# Mutations at the interface of an antibody Fv and a VOC domain protein

The target is a VOC domain-containing protein from an unclassified Candidatus Omnitrophota bacterium.

Target sequence: MRFGHVAITVSDLERSELFYEHVFGFLRIDKIRDKEFTISIMKKDGIVLELFSALNSLSFPGYRKNLETDLRTCGVKHFAFSVDDIEKEYNRLKDKGVEFLTGIKSLNAKTRYFFIRDPDGIFIEIVQDNE

Starting Fv, with heavy (HC) and light (LC) chains each numbered sequentially: VH: QVQLQQSDAELVKPGASVKISCKASGYTFTDYSIHWAKQKPEQGLEWIGYIYPGNGGTKYNEKFKGKATLTADKSSSTAYMQLNSLTSEDSAVYFCKRRTVEHWGQGTTLTVSS VL: DIQMTQSPASLSVSVGETVTITCRASENVGLYLAWYQQKQGKSPQLLVYAASTLADGVPSRFSGSGSGTQYSLKINSLQSEDFGSYYCQHSYNKPLTFGGGTRLEIK

Predicted starting complex, target first:
């Protein structure tokens, strides 16, 4: 058994495809179509991200748009990318015009992180773990 | 190889309706959105809206709600824009466009004249 | 709605000169900024997407830059085929508003 994918619903499929391709280097490798949904299958380095587009998608709820209230909400929180140099990644994302939720923070003596938002406000964590 | 072929120029009377077509070839029609834009002489471009033929989803510029209706026919790989209750302000060139890996139609000139 | 303020509205220049066209968004549009070229009687053609990425087949004398609310298109060493109209457009949210355009004319 191995980790398969993360799936997210997005309000503008082509906008989100651009974001994950341009910012993180994902490539769309397939598109699945049914009556209610179109799903873009995006892949990078063995990681699979599924982007769901629905005719009648529901808005991202307000209590999940704030990091503190989202952390107290039951369910899947966010996904993260581990990086070797968090300062370099922070600057790269800043130059790309990505929306930052936080600056670089320390979780503990070994771990630093920050959060950004995707185009729909979904939280993405960038994390550096020192060994 | 990707081509968007739009219907011929139209001359219509005020109050009428018109349906402009945009026939796609050279790609999988249901994989990409088709956007529509308006350009009046000596003026800039206005975004009208899009249709996603894969699921039939549409979004409109609020300015064009009630004026424009976007549809698509998967079997003929053709997107359509219907314009209702025409006035002289609707006289323009109208373009269709595939959004991702962009290709534009050649434009359709609409003239509304009494 | 996000307004796109493009300047200058027109510009008369000679072949070989360097031109900069600017586009200011009323709100942050991030990387969702494109530049188009339209020659008289033709459809617009994509030059730049994601603020700074050249579309396939676009000469390297074109470059896009900027982020947030301030964006520029630069044309180095202008060629005779570069005359025409230029538009920016954001694709951050609906409506996907265009700039007012810049007409680039030969001096």

All structures and binding effects described here, however plausible, are computed and have not been measured.

## The heavy-chain loops and CDR-L1

The first step is HC S33L/R99E. Relative to the starting design, predicted affinity is sharply lowered. HC S33 in CDR-H1 hydrogen-bonds to target E14, while HC R99 in CDR-H3 lies against E14 and forms a salt bridge with target D12. The variant cannot be placed reliably on the target, so its contacts are unknown. Leucine has no hydroxyl to offer, and glutamate would bring negative charge to an acidic patch, so either mutation could be responsible. The start remains the working design.

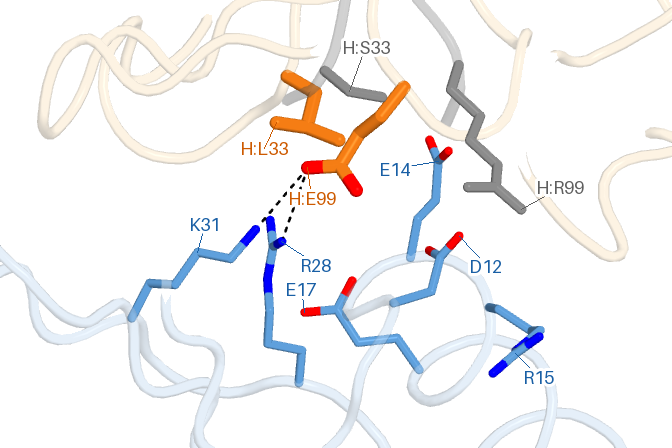
HC S33L/R99E near target D12, E14 and R15, with old side chains in gray, new ones in orange and target residues in blue. The close-ups each come from a single predicted structure, whose polar contacts are dashed; the text goes by what most predictions agree on, which may be fewer bonds.

The next step, HC N55Y/LC Y32W, greatly weakens predicted binding. In the working design, HC N55 in CDR-H2 rests on target L55, and LC Y32 in CDR-L1 sits against target R15, L18 and P119. No dependable binding arrangement emerges for the variant. Both mutations enlarge a side chain that already touches the target, so crowding is a possible cause, and neither is kept.

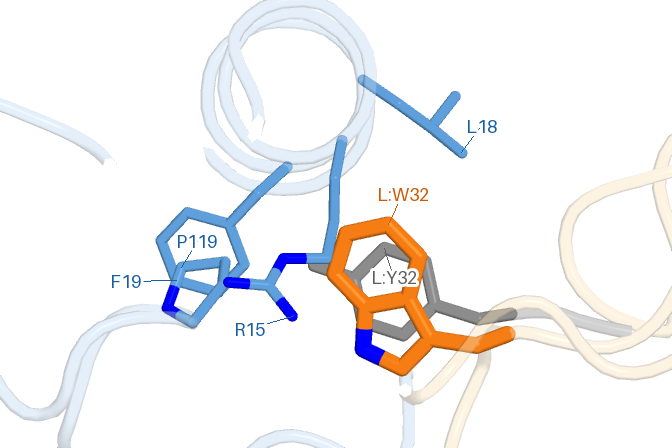
LC Y32W beside target R15, L18, F19 and P119, with the variant laid onto the earlier design's pose.

With HC T30K/LC Y32E in place, the binder is predicted to fall far short of the working design. Its position on the target is again uncertain. HC T30 in CDR-H1 lies against target R33, where a lysine would bring like charges together. Glutamate at LC 32 might pair with target R15, but it gives up the ring that covers L18 and P119. Either cost could matter, and the pair is discarded.

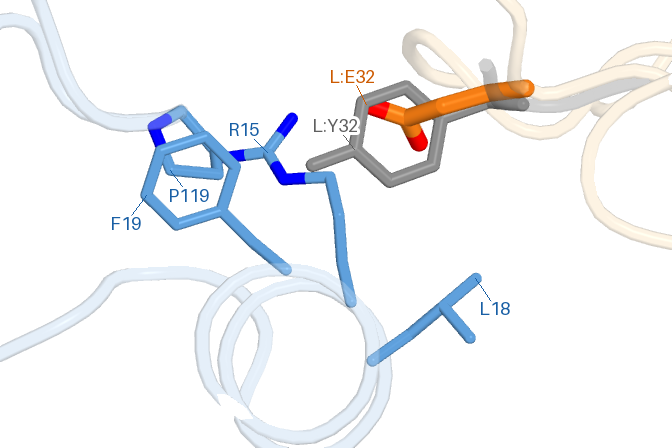
LC Y32E among target R15, L18, F19 and P119, with the variant superimposed on the earlier design's pose.

After HC T30E/LC Y32F, modelled binding moves upward. LC F32 retains the tyrosine's contacts with target R15, L18 and P119 and adds F19, which suggests that a ring without a hydroxyl suits this largely nonpolar patch. HC E30 lies against target R33 as threonine did. Its charge is complementary, although no salt bridge appears. The gain cannot be divided between the two mutations, and both enter the working design.

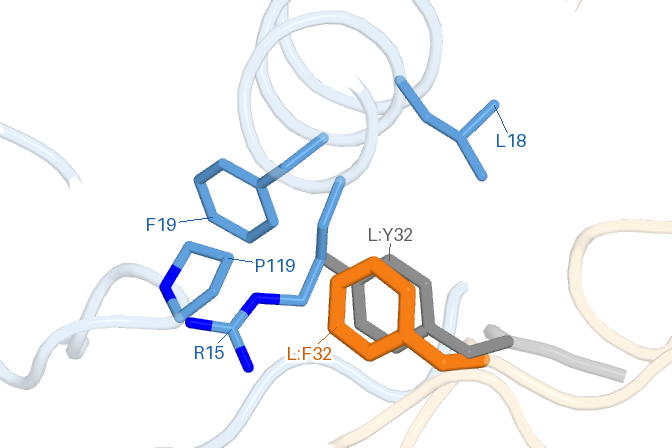
LC Y32F with target R15, L18, F19 and P119.

Swapping in HC Y32F/LC F32I is expected to leave a much weaker binder. The model finds no convincing placement for it. HC Y32 in CDR-H1 hydrogen-bonds to target R28, and phenylalanine lacks the hydroxyl for such a bond. Isoleucine keeps LC 32 hydrophobic, but its shorter, branched shape may not span the surface from target R15 to P119 as a flat ring does. The working design is unchanged.

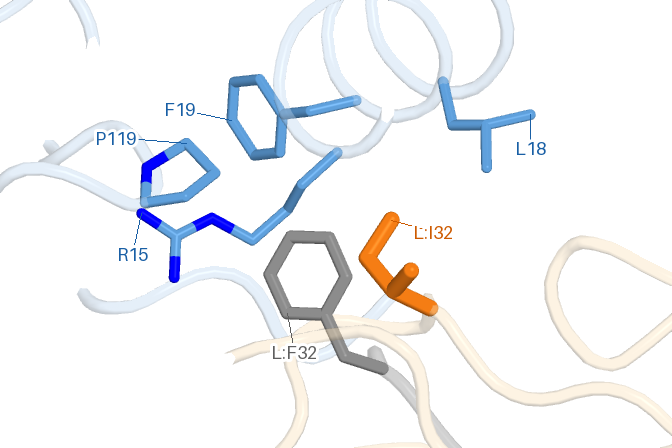
LC F32I next to target R15, L18, F19 and P119.

## Around target R28, K31 and L55

Consider next HC Y52G/LC N93F. Predicted affinity drops steeply. HC Y52 in CDR-H2 hydrogen-bonds to target K31 and leans on T38, whereas glycine makes no lasting contact. The contact between HC E30 and target R33 also disappears. In CDR-L3, LC 93 only grazes target R15 as either asparagine or phenylalanine. The missing tyrosine is therefore the likelier cause, though it is not tested alone. Both mutations are dropped.

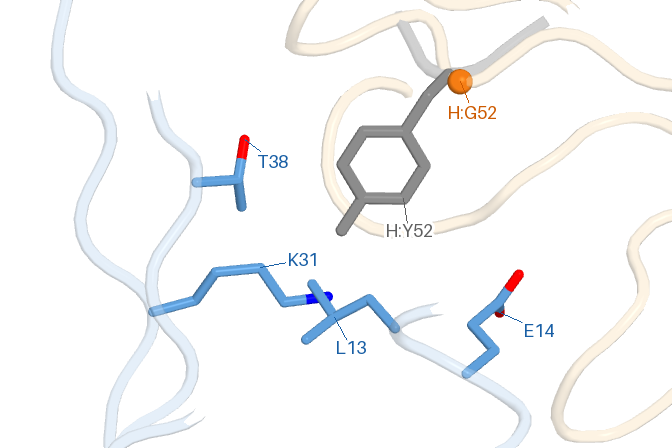
HC Y52G near target L13, E14, K31 and T38.

The effect of HC Y32D/R99P is to weaken predicted binding. HC D32 replaces the tyrosine's hydrogen bond with salt bridges to target R28 and K31, and HC H35 gains a hydrogen bond to target E14. HC P99, however, keeps only the contact with E14 and cannot bridge to target D12. HC D31 also stops resting on target K31, HC Y52 loses its hydrogen bond to that residue, and HC S33 loses its backbone bond to E14. The new charge pairs apparently do not repay these losses, which may partly reflect proline's constraint on the loop. The pair is not retained.

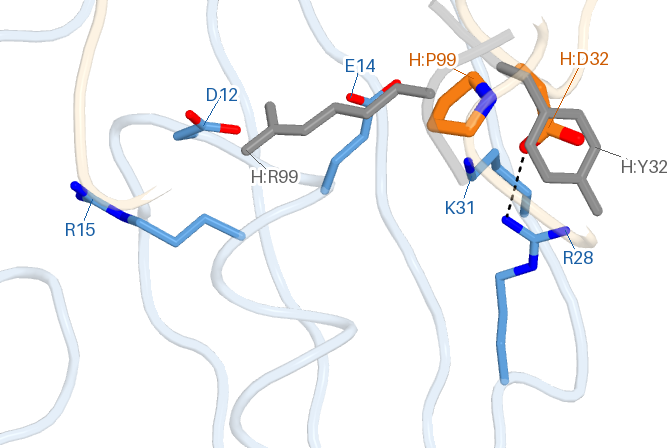
HC Y32D/R99P with target D12, E14, R28 and K31.

Carrying HC N55D/LC G30Y, the binder roughly matches the working design in predicted affinity. HC D55 rests on target L55 just as the similarly sized asparagine does. In CDR-L1, LC G30 merely brushes target G97, while the tyrosine reaches target E99, lying against it and forming a hydrogen bond. This added contact brings no net gain, perhaps because an exposed hydrogen bond competes with water, or because the two mutations offset each other. The working design stays as it is.

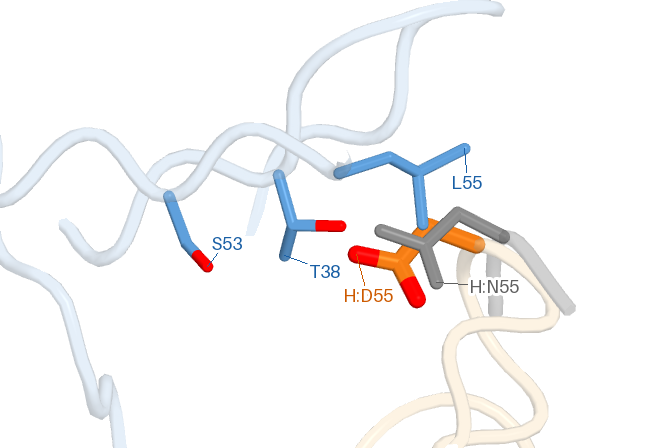
HC N55D beside target T38, S53 and L55.

According to the model, binding declines after HC Y32R/LC Y92Q. The hydrogen bond from HC Y32 to target R28 gives way to a positive charge close to both R28 and K31, and HC D31 no longer rests on K31. In CDR-L3, LC Q92 preserves the hydrogen bond to target R15, which is made through the backbone. Repulsion at HC 32 is the more evident explanation, although the loss of the LC 92 ring may contribute. Neither mutation is adopted.

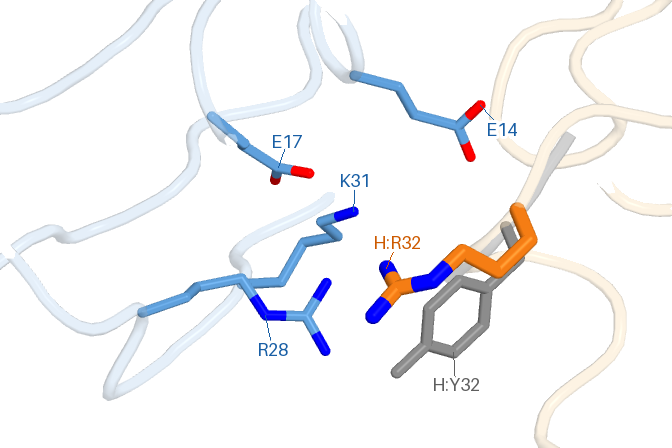
HC Y32R near target E14, E17, R28 and K31.

Introducing HC D31S/N55D is predicted to make the binder far weaker. The resulting complex is too uncertain for contacts to be assigned. HC D31 in CDR-H1 forms a salt bridge with target R33, and it both lies against target K31 and bonds to it through the backbone. Serine could keep the backbone bond but not the charge pair. Since HC N55D appeared tolerable alongside LC G30Y, suspicion falls mainly on the loss of HC D31. This variant is set aside.

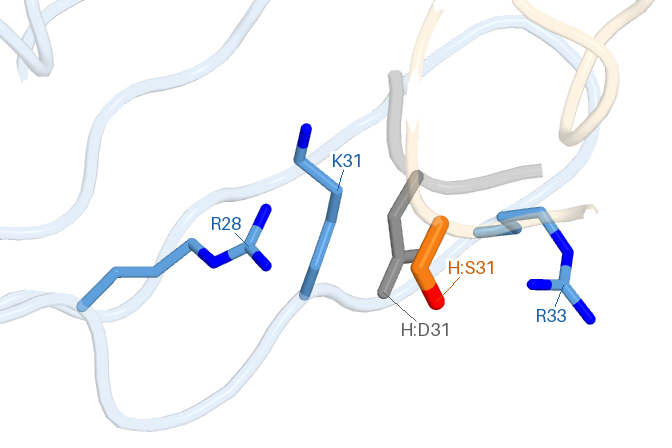
HC D31S with target R28, K31 and R33.

The following step is HC Y32S/G57R. Computed affinity falls well below that of the working design. HC S32 loses the hydrogen bond to target R28 and scarcely reaches E14. In CDR-H2, HC R57 only skims target S53, A54 and L55, little more than glycine does with L55. HC R99 loses its salt bridge with target D12 and now sits near the like-charged R28, while HC Y52 and HC N55 lose their hold on target K31 and L55, respectively. These changes suggest a shifted heavy chain, for which a new hydrogen bond from LC T53 to target H22 does not compensate. The mutations are not carried forward.

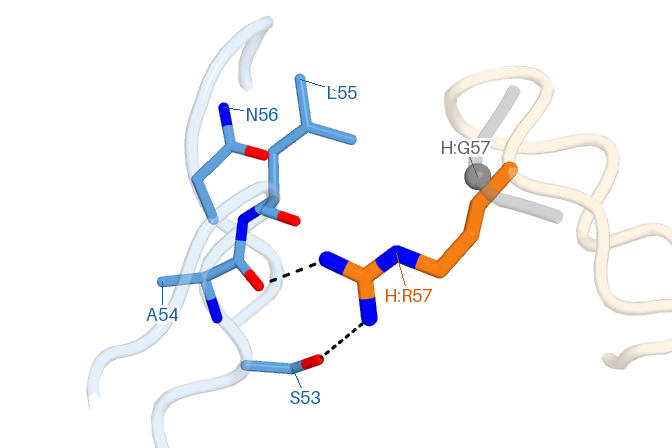
HC G57R alongside target S53, A54, L55 and N56.

## CDR-L2 and the margins of the interface

The pair LC A51L/S52D strengthens predicted binding. Neither original CDR-L2 residue makes a persistent contact with the target. LC L51 now lies against target K96 and LC D52 forms a salt bridge with it, a combination suited to lysine's nonpolar stem and charged tip. Nearby, LC L31 gains contact with target F19, LC Y49 with H22, and LC A50 with L18. The benefit plausibly comes from extending the interface without sacrificing existing contacts. Both mutations join the working design.

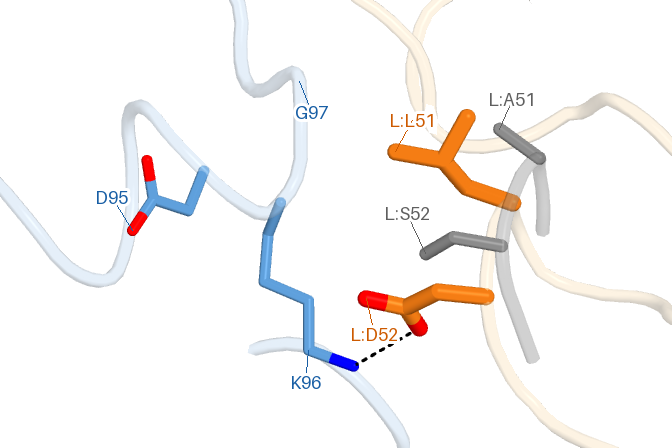
LC A51L/S52D near target D95, K96 and G97.

With LC Y49L/N93V, the binder is predicted to outperform the working design. LC 49 is a framework position next to CDR-L2, where tyrosine touches target L18 and H22 and leucine touches only H22. Target K96, however, gains a contact with LC L31, a backbone hydrogen bond with LC A50 and a hydrogen bond with LC T53. LC V93, like the asparagine, hardly meets target R15. The smaller residue at LC 49 may let the loop settle closer, though a contribution from the valine cannot be excluded. This variant becomes the working design.

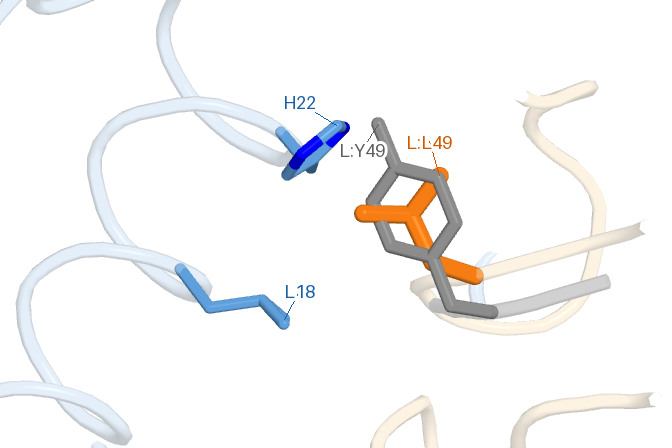
LC Y49L with target L18 and H22.

Modelled binding moves downward after HC T28W/LC D52E. HC T28 in CDR-H1 grazes target R33, and tryptophan finds no stable contact despite its size. LC E52 keeps the salt bridge with target K96, and HC E30 gains one with R33. Yet LC L31, A50 and T53 all lose their contacts with K96. Glutamate's extra methylene may hold the lysine farther from the loop, preserving the charge pair at the expense of its surroundings. Neither mutation is kept.

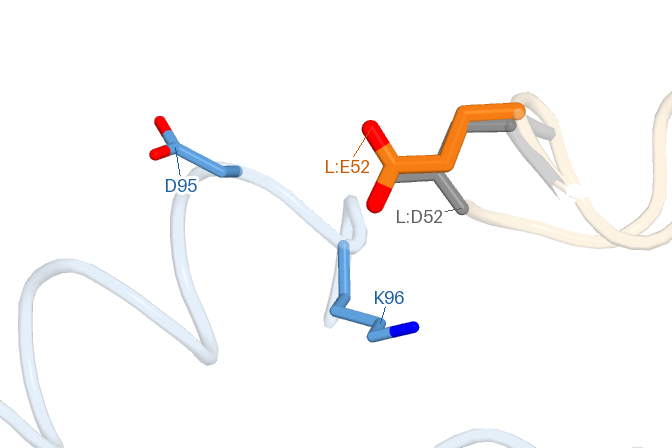
LC D52E beside target D95 and K96.

Substituting HC E30T/LC K94Y is expected to give a weaker binder. The restored HC T30 still lies against target R33 but has no complementary charge. In CDR-L3, LC Y94 exchanges the lysine's salt bridge with target D12 for a hydrogen bond and side-chain packing. LC L31 also gains target V23 and loses K96. Each mutation removes a charge opposite to that of its target neighbour, so either may account for the decline. The working design stands.

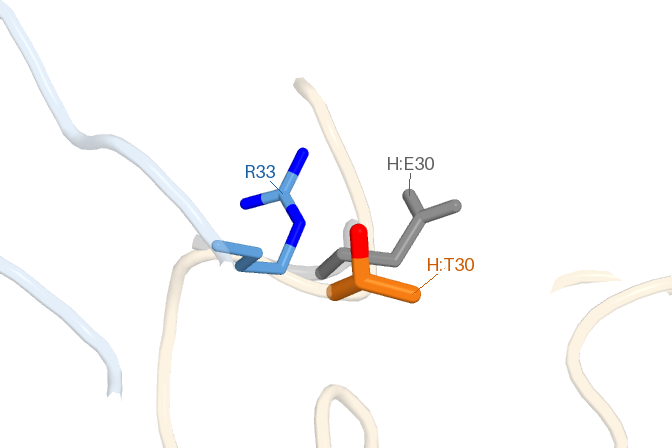
HC E30T next to target R33.

## The interface as a whole

The best design is the one reached with LC Y49L/N93V, which also carries HC T30E and LC Y32F/A51L/S52D. It is predicted to bind far better than the start, and its interface is modelled with confidence.

Final sequence: VH: QVQLQQSDAELVKPGASVKISCKASGYTFEDYSIHWAKQKPEQGLEWIGYIYPGNGGTKYNEKFKGKATLTADKSSSTAYMQLNSLTSEDSAVYFCKRRTVEHWGQGTTLTVSS VL: DIQMTQSPASLSVSVGETVTITCRASENVGLFLAWYQQKQGKSPQLLVLALDTLADGVPSRFSGSGSGTQYSLKINSLQSEDFGSYYCQHSYVKPLTFGGGTRLEIK

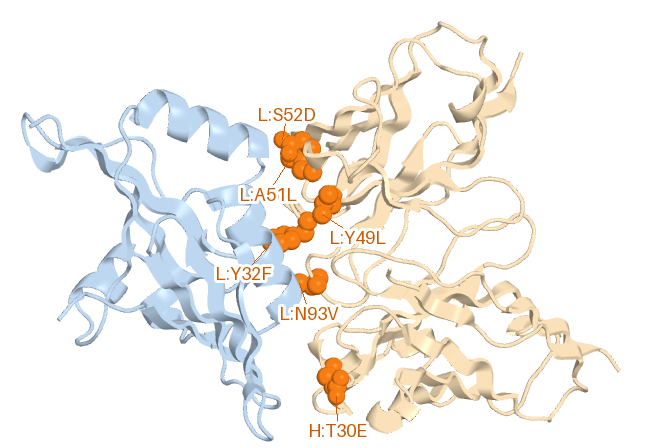
The final complex, with the target in pale blue, the binder in pale orange and side chains that differ from the start as orange spheres.

Because every step changes two residues, preferences at single positions remain inferences. At the target's acidic D12 and E14, the predictions favor positive charge from HC R99 and LC K94, with small hydroxyl residues at HC S33 and T100. Across the basic R28, K31 and R33, they favor acidic HC E30 and D31 and a hydrogen-bonding tyrosine at HC 32. HC Y52 also seems worth keeping, although its bond to target K31 is not a steady feature of the final model. Asparagine or aspartate serves at HC 55, against target L55.

For the patch formed by target R15, L18, F19 and P119, the predictions favor phenylalanine at LC 32, supported by LC L31 and the backbone bond from LC 92. Around target H22 and K96, they favor leucines at LC 49 and 51, the short aspartate at LC 52, and the hydrogen bonds of LC A50 and T53.

The predictions argue against placing like charges beside either charged patch, removing the rings at HC 32, HC 52 or LC 32, enlarging LC 32 to tryptophan, and adding bulk where it finds no partner. They give little reward for a new salt bridge that comes at the cost of the contacts around it.